# Mutating a nanobody against a thioredoxin

The target is thioredoxin from a candidate division WOR-3 bacterium: MILYLFGNQNCDICKKILEKLRYYKENFNKDIEIIYFDTETPDGMAEACFYDVWDIPQVILMKDGKIIKRWQKTAPTFEELNQLWKS

The starting nanobody, numbered sequentially along its chain: DVQLVESGGGLVQAGGSLRVSCAASGRTSGIYVMGWFRQAPGKEREFVAAIRLSDGSAYYADSVKGRFTISRDSAKNTVYLQMNSLKPEDTAVYYCAAFGRLGGYSRPGFNYEIYWGQGTQVTVSS

Backbone model:
């Protein structure tokens, strides 16, 4: 499973969410991948548009190439992540 | 297999307006977004505006919001960028971009391709 985070440099909430997700990875599930997309860049904008992300921050949980869940302007809780990882 | 041809650009005084356009040709059926990026000397290419071709939804960088308008003519596969209230910091090479879907994969960097135009210079003098 992979976590996508869409954000940019001017977004303090995006930075806080990234720190929270990295903390989860380090302390609860080192096998989870976190990929950050900067929507100011060409590749970040292309990915945002591909997944219909038009407002940041957004977190998307991906499994086997499919969107499992989205969180807008918030992070998943660690308990949510643990439950989704087991399913 | 997608060609982007830009037109417009030039020299304009601060506070002025300019309109650039970009026509897409070739294998355009997979294009889901067209838009504009810009690059000033010594800087990275940065997002300006994009329009989703399915529904015409537009997205703008904060630095141009309220001053620039992106629009499209779906019959011609053409997008336009109307630039109003131009500032010297808007001086850059403006690149048309098109995002095309790639089949088969849902991996970052592998589910799309970015096509670029040749760029057109916009210079805003004070």
């Amino acid at each position: 499973m992979i976590l996508y985070l869409f954000g940019n440099q001017n977004c303090d909430i995006c930075k806080k969410i990234l720190e929270k997700l990295r903390y989860y990875k380090e302390n609860f599930n080192k096998d989870i991948e976190i990929i950050y997309f900067d929507t100011e860049t060409p590749d970040g904008m292309a990915e945002a548009c591909f997944y219909d992300v038009w407002d940041i921050p957004q977190v998307i949980l991906m499994k086997d190439g499919k969107i499992i869940k989205r969180w807008q302007k918030t992070a998943p809780t660690f308990e949510e992540l643990n439950q989704l990882w087991k399913s | 297999d997608v060609q982007l041809v830009e037109s417009g650009g030039g020299l304009v005084q601060a506070g002025g307006s300019l309109r650039v356009s970009c026509a897409a040709s070739g294998r355009t059926s997979g294009i889901y977004v067209m838009g504009w990026f810009r690059q000033a000397p010594g800087k990275e290419r940065e997002f300006v505006a994009a329009i989703r071709l399915s529904d015409g939804s537009a997205y703008y960088a904060d630095s141009v919001k309220g001053r620039f308008t992106i629009s499209r003519d779906s019959a011609k596969n053409t997008v336009y960028l109307q630039m109003n209230s131009l500032k010297p910091e808007d001086t850059a090479v403006y690149y048309c971009a098109a995002f095309g879907r790639l089949g088969g994969y849902s991996r970052p960097g592998f589910n799309y391709e970015i096509y670029w135009g040749q760029g057109t210079q916009v210079t805003v003098s004070s």

Every structure and every statement about binding here comes from computational prediction rather than measurement.

## Trial 1

R52L, F99Y and G109R together are predicted to be strongly deleterious relative to the parent sequence, the best design so far, which is replaced only by an improvement. In the parent, binder R52 forms a salt bridge with target D52, F99 rests on target M45, A46 and C49, and the G109 backbone hydrogen-bonds to target E47. The variant has no reliable pose, so the cause is unresolved.

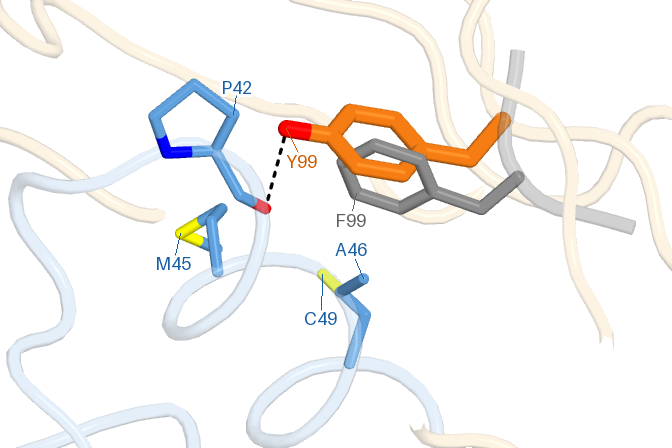
F99Y near target P42, M45, A46 and C49, with the old side chain gray, the new one orange and the target blue. Dashes in these pictures mark polar contacts in a single prediction; a bond that most other predictions lack is treated as absent in the text.

## Trial 2

F99I, G104R and P108Y are predicted to be deleterious. Of the phenylalanine's partners on the target helix, I99 keeps only A46, suggesting that it covers this nonpolar patch poorly. Binder Y108 trades target Y4 and F37 for I35, while R104 makes no lasting contact.

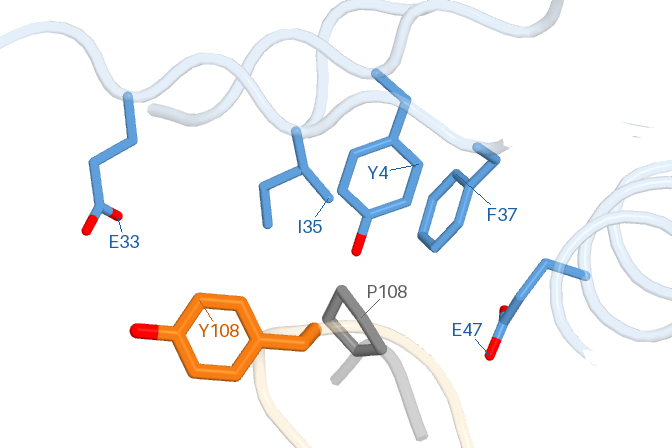
P108Y with target Y4, E33, I35, F37 and E47.

## Trial 3

With Y32F, R52L and S106T, the predicted effect is strongly deleterious, and no dependable pose emerges. In CDR1, Y32F removes the hydroxyl available to bond with the target's A46 backbone. In CDR2, R52L again removes the charge paired with target D52. Either could matter.

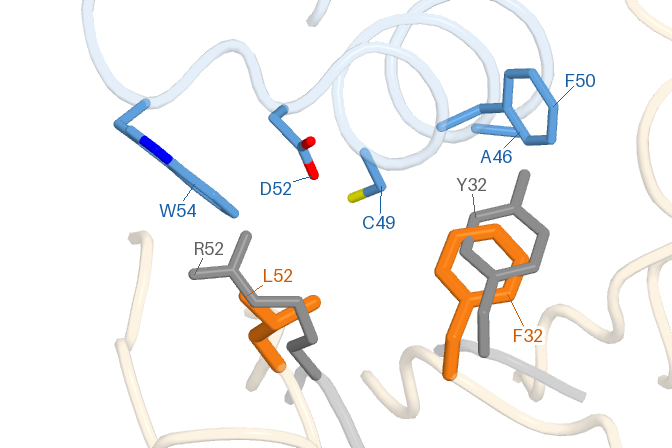
Y32F and R52L beside target A46, C49, F50, D52 and W54.

## Trial 4

The pair N111W and I114W is predicted to be strongly deleterious. In the parent's CDR3, N111 hydrogen-bonds to target E47 and Y51, and I114 fits against target P42, D43 and A46. Tryptophans may be too bulky here, though the variant's pose is too uncertain to tell.

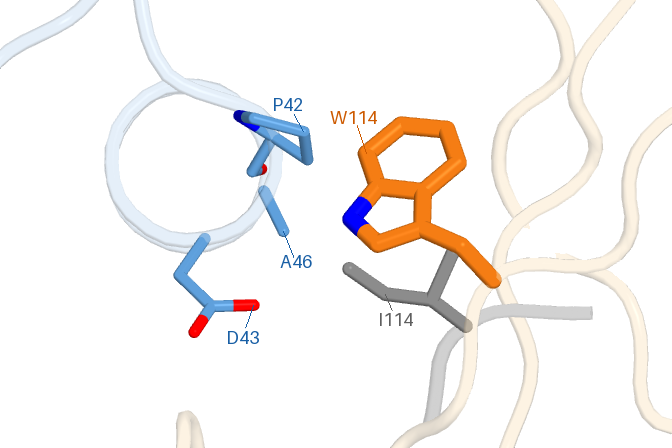
I114W near target P42, D43 and A46.

## Trial 5

F99I, S106Y and R107K are predicted to be deleterious. Binder I99 again reaches only target A46, and neither Y106 nor K107 holds a contact. Binder N111 also loses target F50 and Y51, so the grip on the helix appears to loosen beyond the mutated sites.

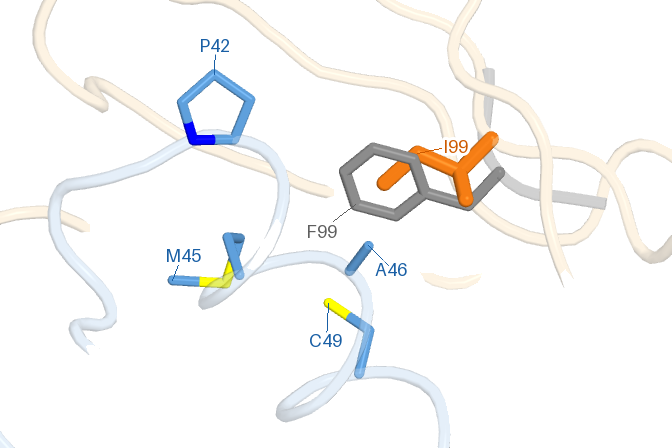
F99I with target P42, M45, A46 and C49.

## Trial 6

Combining Y32H with F99L is predicted to be strongly deleterious. Both shrink binder aromatics that meet target C49, and leucine lacks phenylalanine's broad, flat face. Poorer packing is plausible, but there is no trustworthy pose to confirm it.

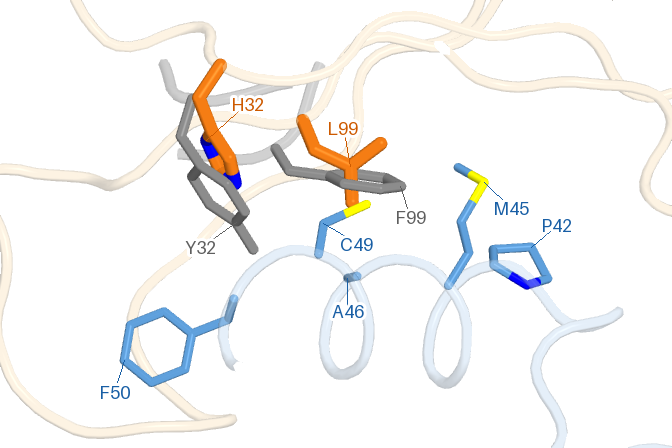
F99L and Y32H near target P42, M45, A46, C49 and F50.

## Trial 7

Y32F, F99L and S106K are predicted to be strongly deleterious, again without a settled pose. Keeping a six-membered ring at binder position 32 does not rescue a design carrying L99, although replacing S106, which touches target G65, complicates the comparison.

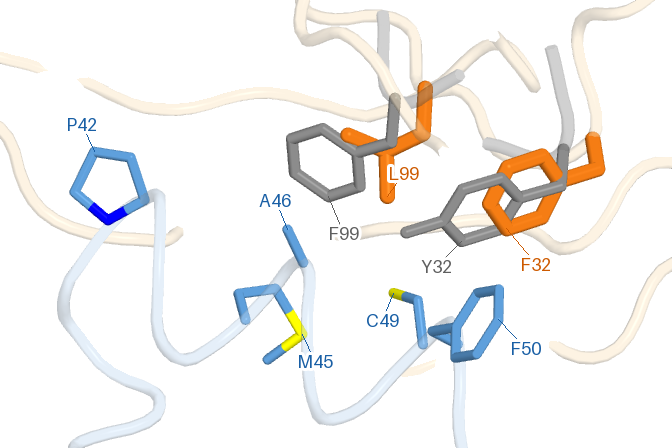
F99L and Y32F beside target P42, M45, A46, C49 and F50.

## Trial 8

For Y112K with I114W, the prediction is strongly deleterious and the pose unreliable. Binder Y112 normally hydrogen-bonds to target D43 and lies across A46 and E47. Lysine complements those acids in charge but offers no ring for packing. The recurring I114W could equally be responsible.

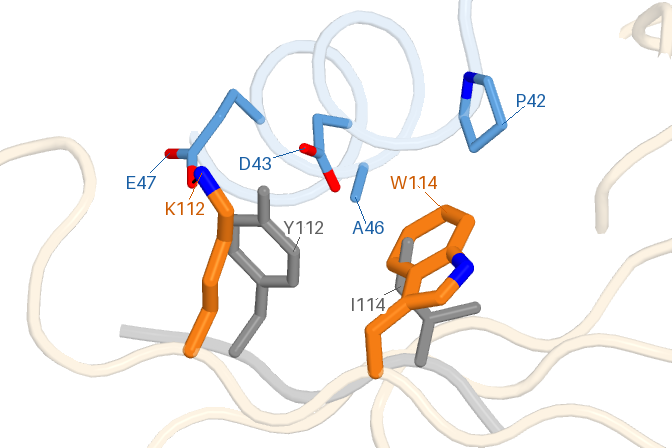
I114W and Y112K near target P42, D43, A46 and E47.

## Trial 9

Y32M, P108Y and Y112H are predicted to be deleterious. Binder H112 hydrogen-bonds to target D43 and E47, M32 retains only target F50, and Y108 moves to target I35. The pose shifts and binder F99 loses target M45 and C49, which may outweigh the added polar contacts.

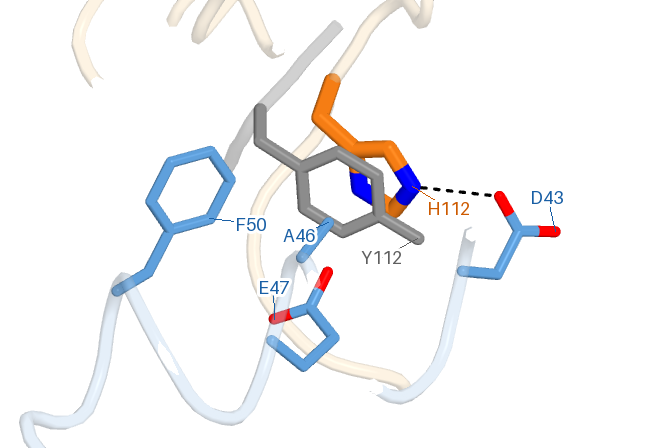
Y112H with target D43, A46, E47 and F50.

## Trial 10

Y59F, S106G and Y112R are predicted to be strongly deleterious, leaving no credible pose. Phenylalanine keeps the ring that binder Y59 sets against target W54, whereas arginine removes the one at 112. As with lysine, positive charge may be a poor substitute there.

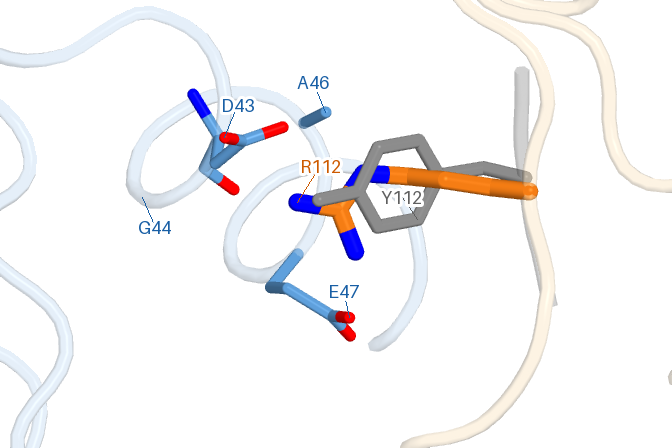
Y112R laid onto the parent's pose, near target D43, G44, A46 and E47.

## Trial 11

Y59R, S106T and R107F are predicted to be strongly beneficial, and this variant becomes the parent sequence. In CDR2, R59 still packs against target W54 but adds a hydrogen bond to its backbone and a salt bridge with target D55. Arginine's long stem and charged tip seem suited to this aromatic, acidic loop. Binder T106 and F107 make no persistent contact, though indirect contributions remain possible.

Elsewhere, binder V33, D62 and F99 gain target W54, N10 and P42 respectively, while binder Y32 and F47 lose their hydrogen bonds to the target backbone.

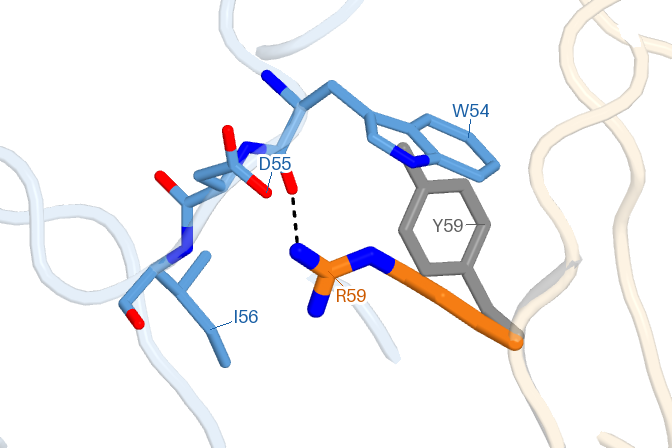
Y59R with target W54, D55 and I56, the old binder laid onto the new pose.

## Trial 12

Against the new parent, I51D, F99W and Y112H are predicted to be deleterious. Binder W99 hydrogen-bonds to the target's P42 backbone but loses C49, and H112 keeps only target A46. The binder's R59 loses its salt bridge too. Binder D51 only grazes target W54, so any cost of its charge is probably indirect.

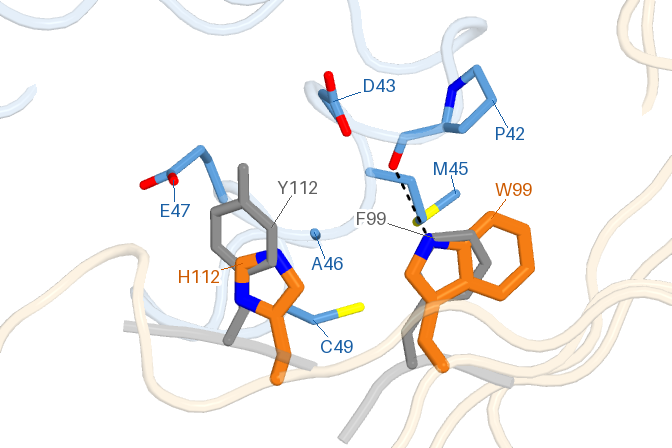
F99W and Y112H with target P42, D43, M45, A46, E47 and C49.

## Trial 13

R59S, F99D and T106V are predicted to be strongly deleterious, with no convincing pose. Serine lacks arginine's reach and charge at the target's W54 loop, and aspartate would put a charge against the nonpolar patch around target M45. Both are plausible liabilities.

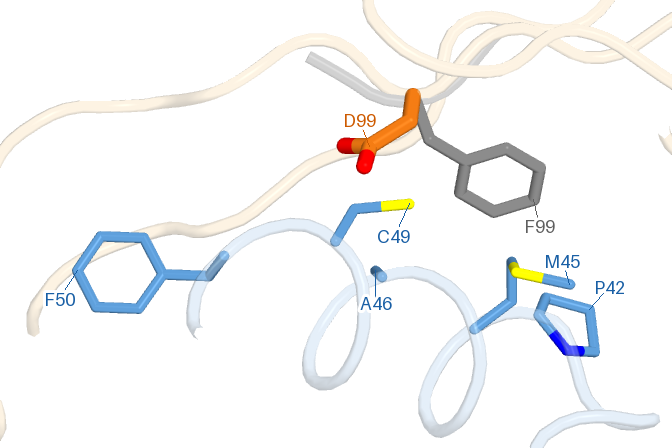
F99D laid onto the parent's pose, near target P42, M45, A46, C49 and F50.

## Trial 14

A deleterious effect is predicted for R101S with L102R. In the parent's CDR3, R101 packs against target F50, hydrogen-bonds to the C49 backbone and pairs with D52. Serine merely brushes F50, and binder R102 finds no steady partner, so moving the charge one position along apparently fails to replace those interactions.

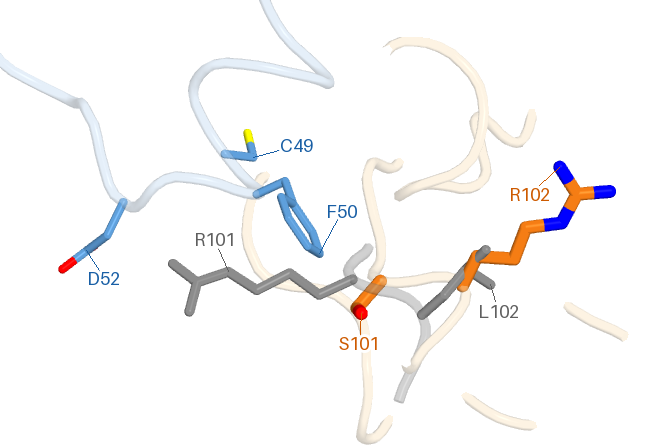
R101S and L102R near target C49, F50 and D52.

## Trial 15

I51N, F99W and L102Y are predicted to be roughly neutral, and the parent sequence stays. Here binder W99 covers target M45, A46 and C49 and hydrogen-bonds to the P42 backbone, while N51 and Y102 add no firm contact. A larger aromatic thus seems tolerable at 99, which points toward the other mutations in trial 12.

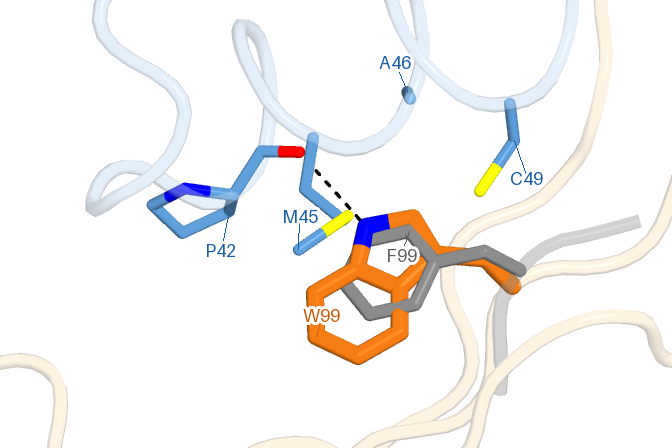
F99W with target P42, M45, A46 and C49.

## Trial 16

R59I and N111V are predicted to be strongly deleterious. Binder I59 packs against target M45 and W54 but cannot make arginine's polar bonds, and V111 loses target F50. The pose shifts, reversing trial 11's gains at binder V33, D62 and F99. This suggests that R59 helps set the binder's orientation, although N111V may contribute to the shift.

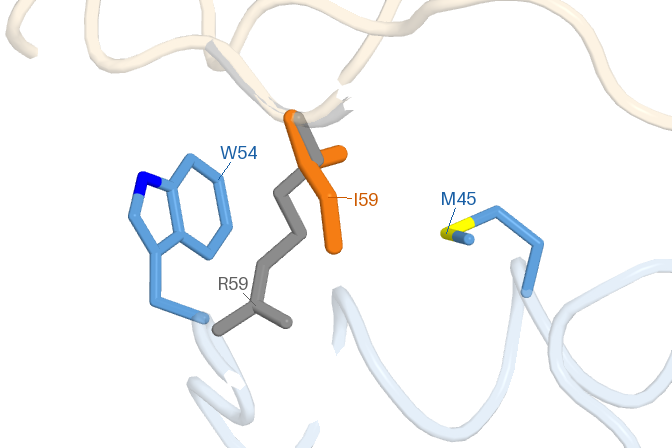
R59I with target M45 and W54, the old binder laid onto the new pose.

## Trial 17

Y32S and G109R are predicted to be beneficial, and both are kept. Neither binder position has a steady contact in the parent. R109 now forms a salt bridge with target E47 and a hydrogen bond to Y51, likely explaining the gain, while S32 only skims target C49. Binder R59 exchanges its salt bridge for packing on target I56, and Y112 loses its bond to target D43. G109R also appears in trial 1, so its value may depend on the accompanying residues.

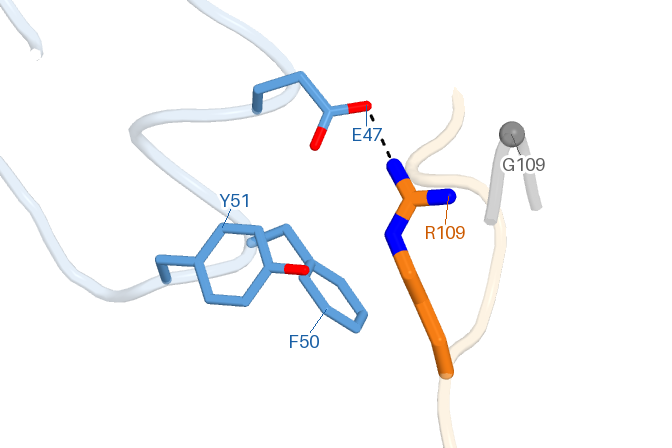
G109R with target E47, F50 and Y51, the old binder laid onto the new pose.

## What the predictions favor

The best design carries Y32S, Y59R, S106T, R107F and G109R. It has a confidently modelled interface and is predicted to be far better than the start.

Its sequence is: DVQLVESGGGLVQAGGSLRVSCAASGRTSGISVMGWFRQAPGKEREFVAAIRLSDGSARYADSVKGRFTISRDSAKNTVYLQMNSLKPEDTAVYYCAAFGRLGGYTFPRFNYEIYWGQGTQVTVSS

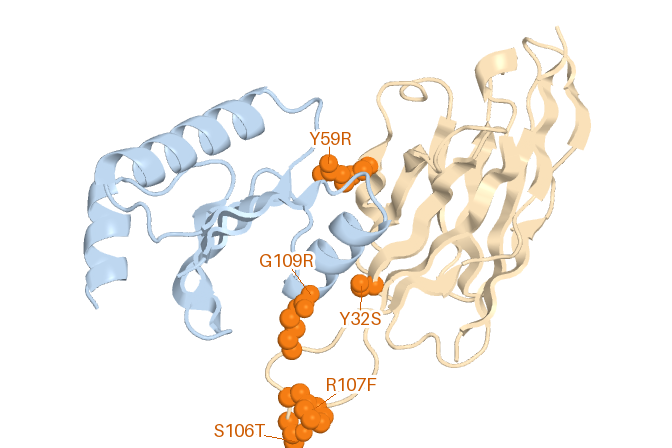
The final complex, with the target pale blue, the binder pale orange and side chains that differ from the start as orange spheres.

The predictions favor nonpolar cover for the target helix at P42, M45, A46 and C49. Binder position 99 needs a large aromatic, phenylalanine or possibly tryptophan, supported by Y112, I114 and framework F37 and W116.

Around this core, arginines are favored: binder R59 at target W54 and I56, R101 at target F50, and R109 at target E47 and Y51. Binder V33, R52 and S57 also pack against target W54. Position 32 can be small in the final pose.

Designs are predicted to fare worse with aliphatic or acidic residues at binder position 99, tryptophan at 114, or replacements for R52, R59, R101, N111 or Y112. Because mutations always come in groups here, each of these preferences is an inference.